The binder covers a strongly acidic face of a DUF1877 family protein from Actinomycetes. Glutamates and aspartates from helices and loops surround a small nonpolar patch, with a loop tryptophan to one side. The structures and binding outcomes described here are all predictions, with no experimental measurement behind them.

Target sequence: MSTIVEFFVAPGHETAASVVAGGPGRAFESLEYGNFDAEEALIEWEGIVTGRSFGELVDAGVPEAVAEAGDWEGPVVLAVSRALQDALAAADASRLAEIGEAWIRERAADGEVFDHEIVTEILGGLARLARGIGGRGGYRVYCWTA

Starting binder, a 69-residue miniprotein: NPPNTPEARLREANRRKLVAFLAGLGFDAALFSSNVQDYLLDHFIEFLATGDREAFLEKVDLVKRFYKR

In silico complex, binder last:
Amino acid sequence: MSTIVEFFVAPGHETAASVVAGGPGRAFESLEYGNFDAEEALIEWEGIVTGRSFGELVDAGVPEAVAEAGDWEGPVVLAVSRALQDALAAADASRLAEIGEAWIRERAADGEVFDHEIVTEILGGLARLARGIGGRGGYRVYCWTA
Amino acid sequence: NPPNTPEARLREANRRKLVAFLAGLGFDAALFSSNVQDYLLDHFIEFLATGDREAFLEKVDLVKRFYKR
């Protein structure tokens, strides 16, 4: 399945929600990836960094859907949780590699084969966005996926 | 790979029932990840114990967006 995944930085949910129809475009600091289920991945990555179970996170509403266009097949804007954002911002290269390897192992149990270099690029990019927020109050990392 | 214990065998038997139940709803269980399948299996076991079909269907609705097509 071809999917588009854009991680981007915005000053809050209202601004992030405004991009749901067409994505963040060039107006937002963003990174574009594809070909993975970002909504499920955000849960799985948070599970790896927090130790909370997948079911616990699903029942807690992770990841928070900030905007949805139409039914379950339309584009969505998701908030990256503060727990995941903070863990990635604090992670050095060794920790990012550990998170990536754990996730690759989970995906392999389902018959999905991810290249370690690609996963490192995705997690590294997300970590850079999280670190780049710095002290900008109210700013968070979001995910647009379609 | 689950261990070959009576508890693991029962869980696998219930997973086969879950697969059949989901097929009746129009879902191929293999198109959910193992994480989602385990989530649904836990709630399906609760449904088998309580009879509360509607509670289980709410969990299916919650995770159907993770269905791979």
């Amino acid at each position: 399945m071809s999917t588009i995944v854009e991680f981007f930085v915005a000053p809050g949910h209202e601004t992030a929600a405004s991009v749901v129809a067409g994505g963040p475009g060039r107006a937002f600091e963003s990174l574009e990836y594809g070909n993975f289920d970002a909504e499920e991945a955000l849960i799985e990555w948070e599970g790896i960094v927090t130790g909370r179970s997948f079911g616990e996170l699903v029942d807690a509403g992770v990841p928070e859907a900030v905007a949805e266009a139409g039914d379950w097949e339309g584009p969505v804007v998701l908030a990256v949780s503060r727990a995941l954002q903070d863990a990635l911002a604090a992670a050095d290269a060794s920790r990012l590699a550990e998170i990536g390897e754990a996730w690759i192992r989970e995906r392999a149990a389902d018959g999905e084969v991810f290249d370690h270099e690609i996963v490192t690029e995705i997690l590294g990019g997300l970590a850079r966005l999280a670190r780049g927020i710095g002290g900008r109050g109210g700013y968070r990392v979001y995910c647009w996926t379609a | 790979n689950p261990p070959n214990t009576p508890e693991a065998r029962l869980r696998e038997a219930n997973r086969r029932k879950l697969v059949a139940f989901l097929a009746g709803l129009g879902f191929d269980a293999a198109l959910f990840s193992s994480n989602v399948q385990d989530y649904l299996l836990d709630h399906f076991i609760e449904f088998l114990a309580t009879g509360d079909r509607e509670a289980f269907l709410e969990k299916v609705d919650l995770v159907k967006r993770f269905y791979k097509r």

The binder meets this face mainly through its second and third helices and the adjoining loops. Every swap is in the binder, and each trial is compared with the baseline, the best design so far, which is initially the starting binder.

## Trial 1: N35->L/K59->L/L62->A

In complex with the target, N35->L/K59->L/L62->A is predicted to reduce affinity sharply. On helix 2, leucine 35 keeps contact with target F54 but cannot make asparagine's hydrogen bonds to target E44 and E106. On helix 3, position 59 loses its salt bridge to target D59, and position 62 no longer reaches target V58. Any of these losses could contribute, and the starting design stays.

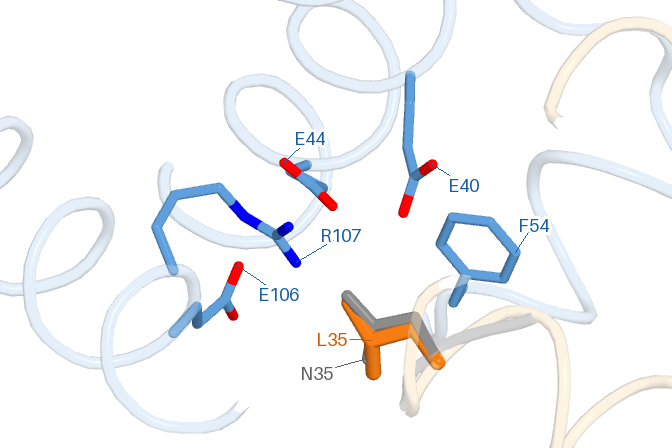
N35->L beside target E40, E44, F54, E106 and R107, with the old side chain gray, the new one orange and target residues blue. Only one of the repeated predictions is pictured each time, with dashes for its possible hydrogen bonds; the text goes by what most predictions agree on, which may be fewer bonds.

## Trial 2: Y39->H

In terms of predicted binding, Y39->H is a step backward. The helix 2 tyrosine lies against target G55, V58 and D59 and hydrogen-bonds to that aspartate. Histidine keeps only G55 and V58. Binder H43 picks up a hydrogen bond to target D59, but this apparently cannot replace the longer ring and its hydroxyl.

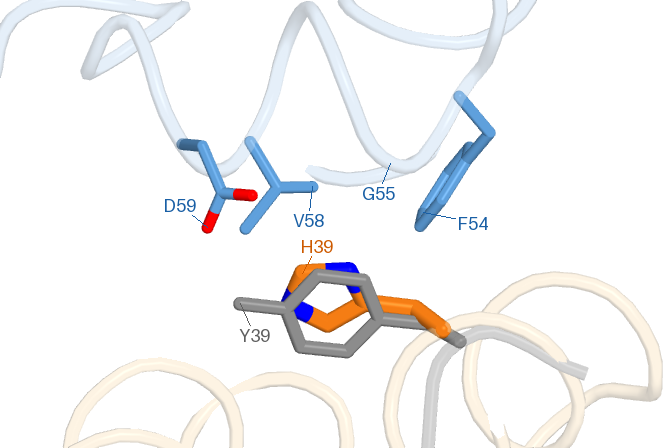
Y39->H with target F54, G55, V58 and D59.

## Trial 3: N4->T

Against the baseline, N4->T ties on computed affinity. Neither residue makes a lasting target contact from this N-terminal loop position, and the swap is not kept.

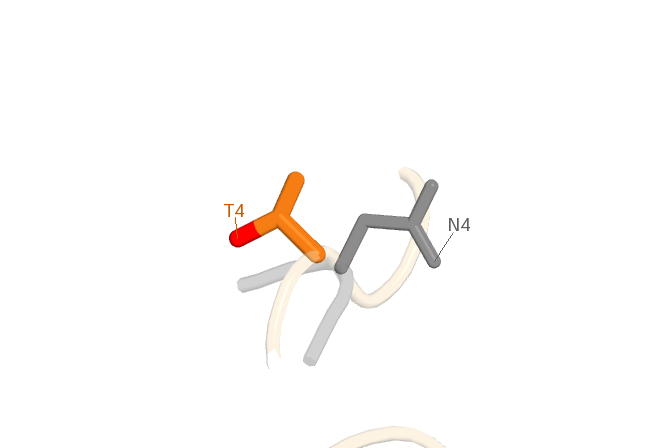
N4->T, with no target residue near enough to draw.

## Trial 4: N35->R

With N35->R, the binder is expected to hold the target about as tightly as the baseline does. Arginine stays against target F54 and trades the hydrogen bonds to target E44 and E106 for a salt bridge to E106. Elsewhere, binder R65 gains a hydrogen bond to the backbone of target P63, while binder L62 leaves target V58. The exchanges seem to balance, and N35 stays.

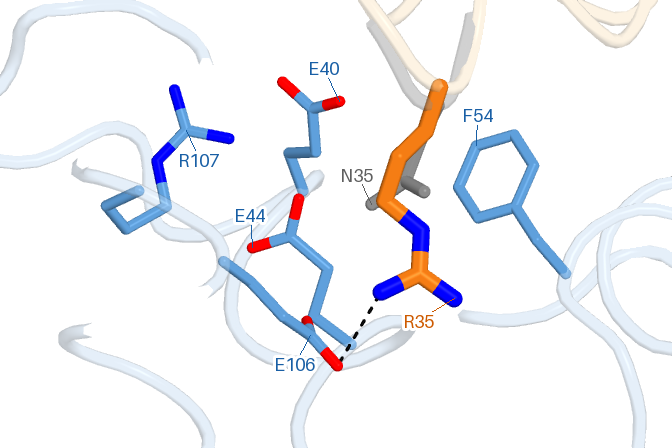
N35->R with target E44, F54 and E106.

## Trial 5: A13->E/N35->K/F66->N

Under A13->E/N35->K/F66->N, the modelled interface becomes neither stronger nor weaker. Position 13, on helix 1, remains out of contact. Lysine 35 touches target E44 and F54 and, like arginine, pairs with target E106. On helix 3, F66 covers target E39, E40 and I43, whereas asparagine reaches only E40. Binder R65 adds contacts with target E68 and W72. None of the swaps is kept.

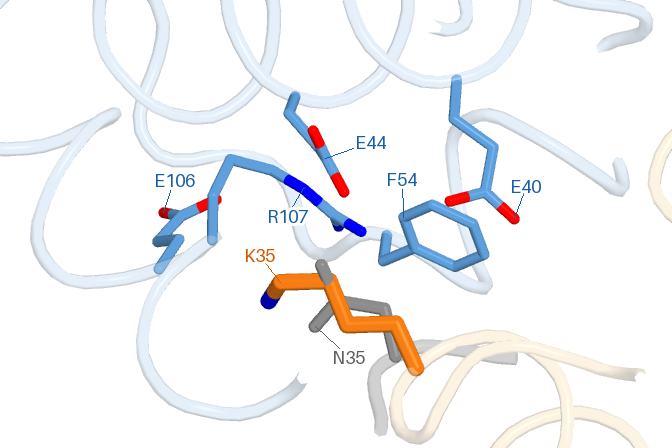
N35->K with target E44, F54 and E106.

## Trial 6: R65->H

For the complex, R65->H is predicted to be affinity-neutral. This helix 3 position still rests against target E39, with a hydrogen bond replacing the salt bridge. A polar partner for that glutamate appears sufficient even without a full charge. The baseline keeps R65.

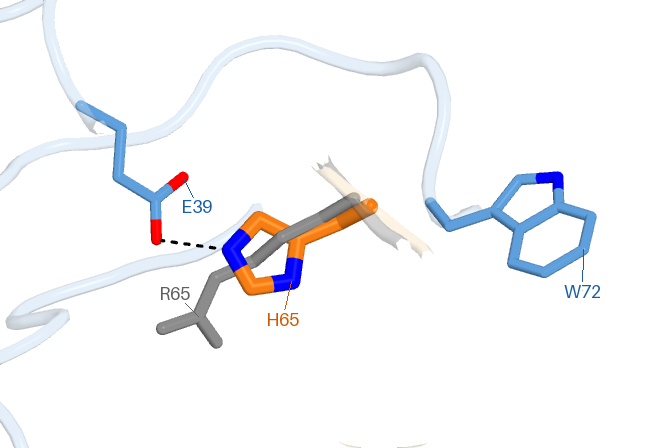
R65->H with target E39 and W72.

## Trial 7: V36->F/Y39->E/V63->S

As far as predicted binding goes, V36->F/Y39->E/V63->S is a long step backward. The variant cannot be placed reliably on the target, so its contacts are unknown. In the baseline, V36 on helix 2 touches target F54, Y39 bonds to target D59, and V63 on helix 3 grazes target V58. Crowding at 36 and charge repulsion at 39 are plausible but unproven causes.

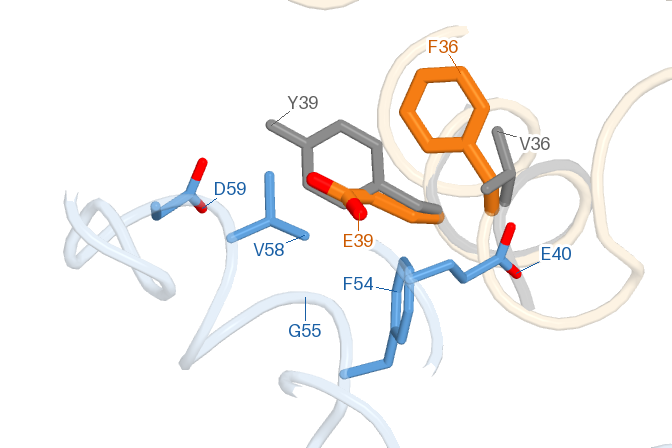
Y39->E and V36->F near target F54, G55, V58 and D59, with the variant laid onto the earlier design's pose.

## Trial 8: K64->L

Compared with the baseline, K64->L loses on predicted affinity. The helix 3 lysine only brushes target W72, while leucine settles against it, and binder Y39 gains contact with target F54. These added contacts do not explain the loss. Removing a positive charge near an acidic target may be the cost.

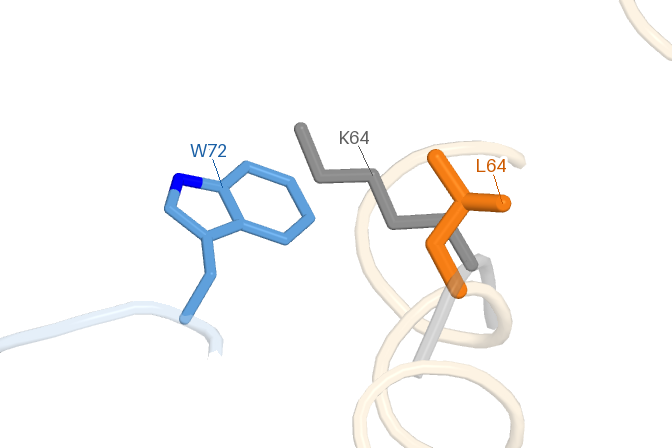
K64->L with target W72.

## Trial 9: F66->N

Carrying F66->N alone, the binder is expected to bind much as the baseline does. Asparagine gives up the ring's contact with target I43 and only skims target D37, E39 and E40, while binder R65 gains a salt bridge to target E68. The aromatic ring seems dispensable, although the tie leaves it in place.

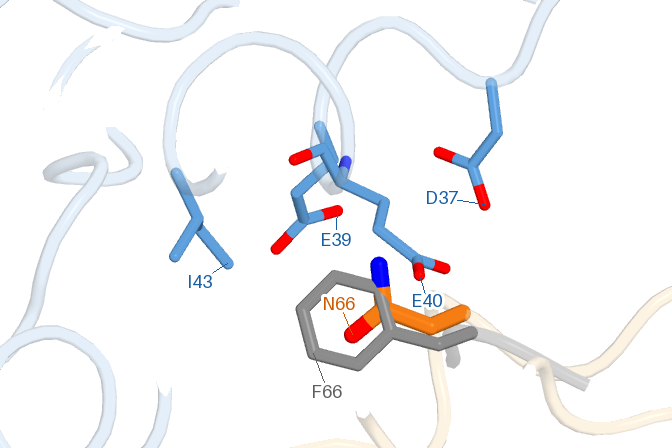
F66->N with target D37, E39, E40 and I43.

## Trial 10: S33->E

Under S33->E, the modelled interface becomes much weaker. The serine, in the loop before helix 2, hydrogen-bonds to target E40. Glutamate forms a salt bridge to target R107 but brings its charge close to target E40, D110 and E112, and binder N35 loses its bond to target E106. Repulsion from the acidic cluster probably outweighs the new ion pair.

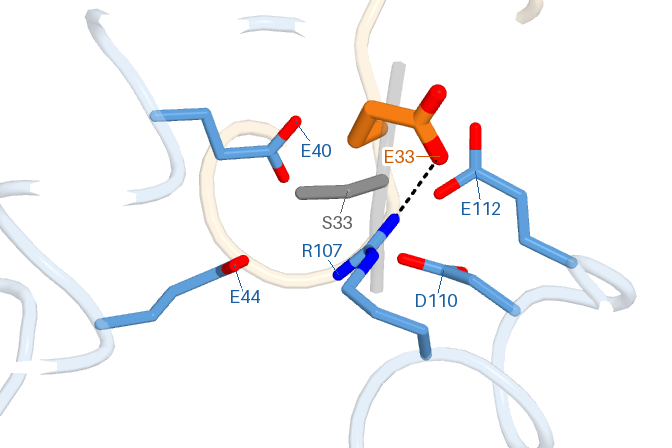
S33->E with target E40, R107, D110 and E112.

## Trial 11: L31->K/D38->N/D61->G

In the complex, L31->K/D38->N/D61->G is predicted to enhance affinity. These positions lie in a loop, helix 2 and helix 3 respectively, and none holds a steady target contact before or after. Together the swaps remove two acids and add a base, which may suit the negative target surface at a distance. No single swap can be credited, and all three enter the baseline.

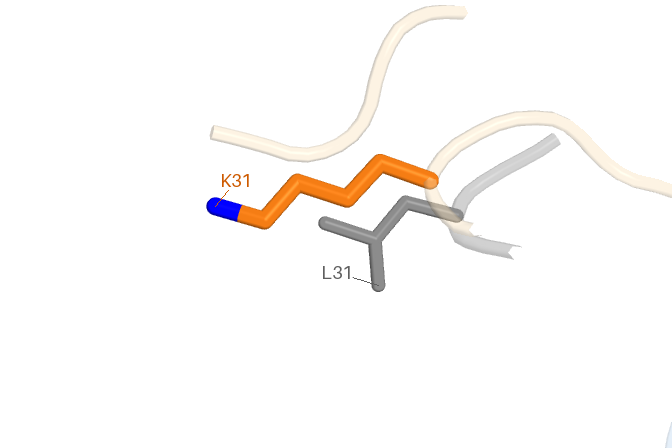
L31->K, with no target residue close enough to show.

## Trial 12: F66->L

In terms of computed binding, F66->L improves on the new baseline. Leucine keeps contact with target E39 and E40 but not I43, and binder K68 loses a salt bridge to target E112. The contacts alone do not account for the gain. A smaller nonpolar group may simply fit better along the glutamates' carbon chains. L66 is carried forward.

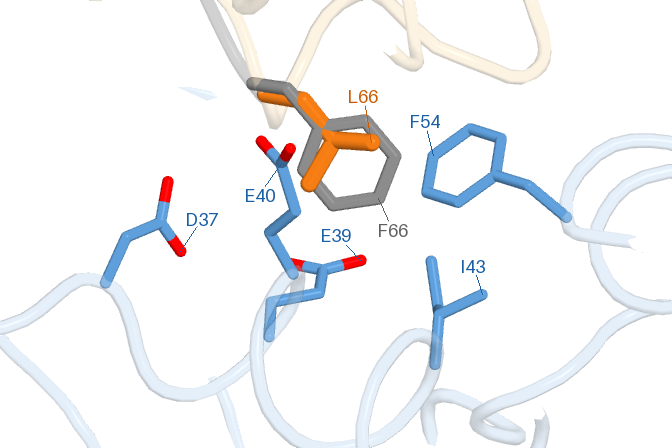
F66->L with target D37, E39, E40, I43 and F54.

## Trial 13: F27->W/S33->D/K64->L

Against the baseline, F27->W/S33->D/K64->L loses heavily on predicted affinity. Loop position 27 and position 64 both touch target W72 before and after, while binder K68 joins that tryptophan and binder R65 leaves it. Aspartate 33 pairs with target R107 but sits among target E40, E44, D110 and E112. This echoes S33->E, though K64->L also fared poorly alone, so the cost may be shared.

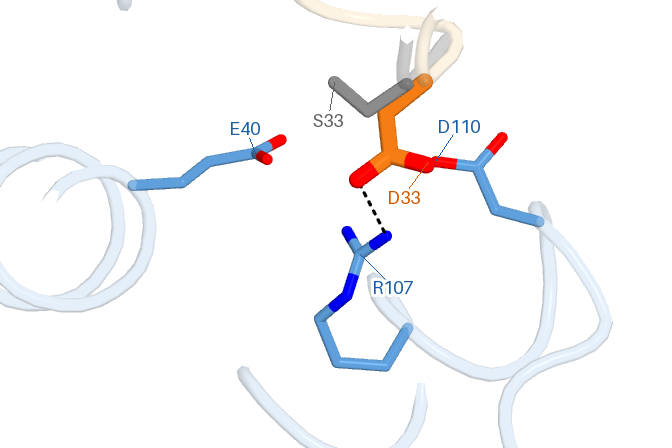
S33->D with target E40, R107 and D110.

## Trial 14: G24->D/R53->F/L66->V

With G24->D/R53->F/L66->V, the binder is expected to hold the target far more loosely. Positions 24 and 53, on helices 1 and 3, stay clear of the interface. Valine 66 keeps target E39 and E40 and adds D37, while binder R65 loses target W72. These shifts hardly explain so large a drop. A more negative net charge or valine's poor helix propensity might contribute.

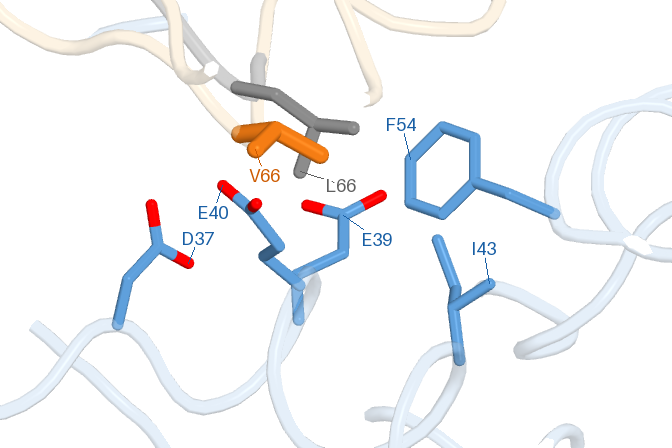
L66->V with target D37, E39, E40, I43 and F54.

## Trial 15: L66->E

Under L66->E, the predicted interface weakens greatly. Glutamate abandons target E39 and E40 and lies against target W72, which binder K64 and R65 no longer touch. The likely cause is that a carboxylate is repelled from the acidic site leucine occupies, shifting the pose.

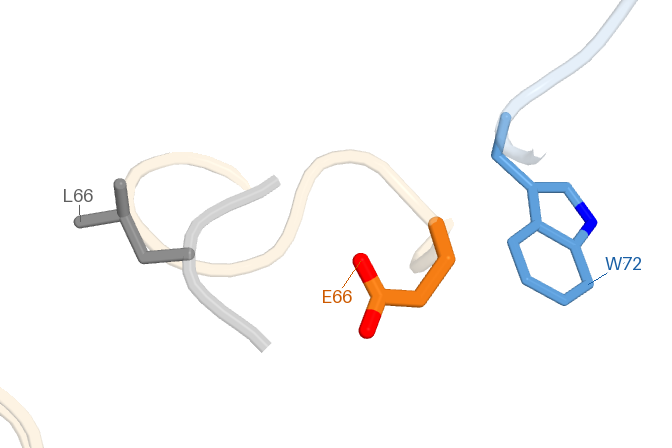
L66->E with target W72, the old binder laid onto the new pose.

## Trial 16: Y39->D/L62->F/K64->Y

For the complex, Y39->D/L62->F/K64->Y is computed to be strongly affinity-reducing. Aspartate 39 gives up tyrosine's contacts with target F54, G55, V58 and D59, and puts like charge beside D59. Phenylalanine 62 extends from target V58 to E39 and I43, and tyrosine 64 remains against target W72. New hydrogen bonds from binder H43 and Y67 do not rescue the variant. Given Y39->H, position 39 is the leading suspect, though it is not isolated here.

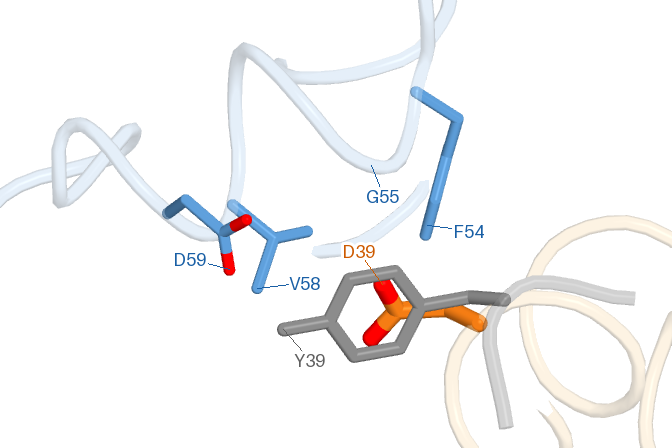
Y39->D with target F54, G55, V58 and D59.

## Trial 17: L66->H

In predicted binding, L66->H is a step back from the baseline. Histidine retains target E39 and E40 and adds a hydrogen bond to target D37. That bond may not repay the cost of shielding a polar ring from water. Phenylalanine also trails leucine here, so shape could matter too.

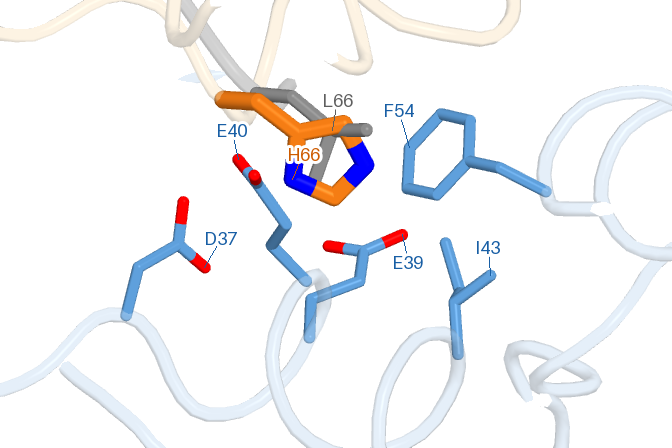
L66->H with target D37, E39, E40, I43 and F54.

## Trial 18: L62->Q/V63->P/R69->Y

Measured only by prediction, L62->Q/V63->P/R69->Y loses to the baseline on affinity. Glutamine 62 lets go of target V58, while proline 63 keeps that contact but may distort helix 3. At the C-terminus, tyrosine retains arginine's contact with target E73 and adds W72, at the price of a positive charge. Binder L66 moves from target E40 toward I43 and F54. The effects cannot be separated, and the baseline stands.

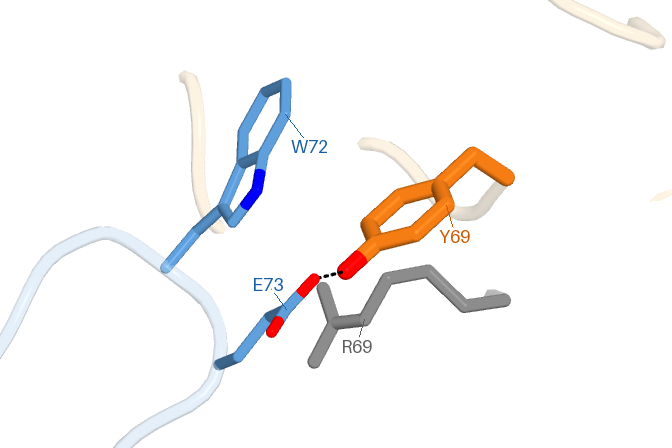
R69->Y with target W72 and E73, the old binder laid onto the new pose.

## What the target asks of a binder

The best design comes from trial 12 and carries L31->K/D38->N/D61->G/F66->L. It has a confidently modelled interface and is predicted to bind far better than the starting binder.

Final sequence: NPPNTPEARLREANRRKLVAFLAGLGFDAAKFSSNVQNYLLDHFIEFLATGDREAFLEKVGLVKRLYKR

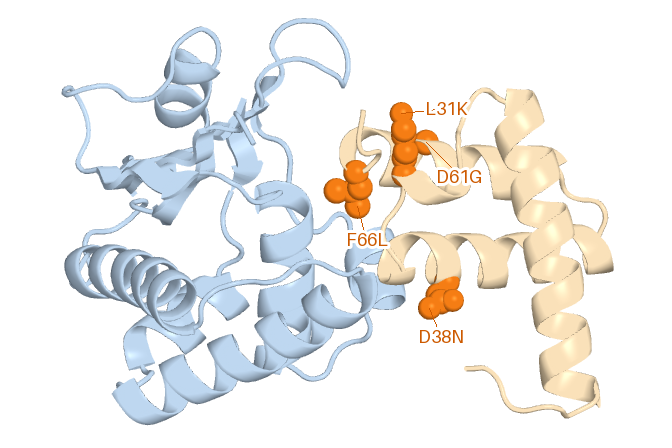
The final complex, with the target pale blue, the binder pale orange and the side chains that differ from the start as orange spheres.

The predictions favor a small, neutral hydrogen-bonding residue at binder position 33, where serine meets target E40. Beside it, binder S34 bonds to target D110, though it is never varied. Position 35 accepts asparagine, arginine or lysine, each touching target F54 while offering a polar partner to target E106. At 39, tyrosine is preferred, covering the nonpolar patch and bonding to target D59.

Binder V36, L62 and V63 complete the nonpolar contact with target F54 and V58, and binder K59 pairs with target D59, although none is tested alone. Along the end of helix 3, the predictions favor lysine over leucine at 64, arginine or histidine at 65 facing target E39, and leucine at 66.

The clearest thing to avoid is an acidic side chain at 33 or 66, and probably at 39. A less negative binder surface may also help outside the interface. An added contact is no guarantee of better predicted binding, since even a salt bridge can accompany a large loss when its charge sits among the target's acids.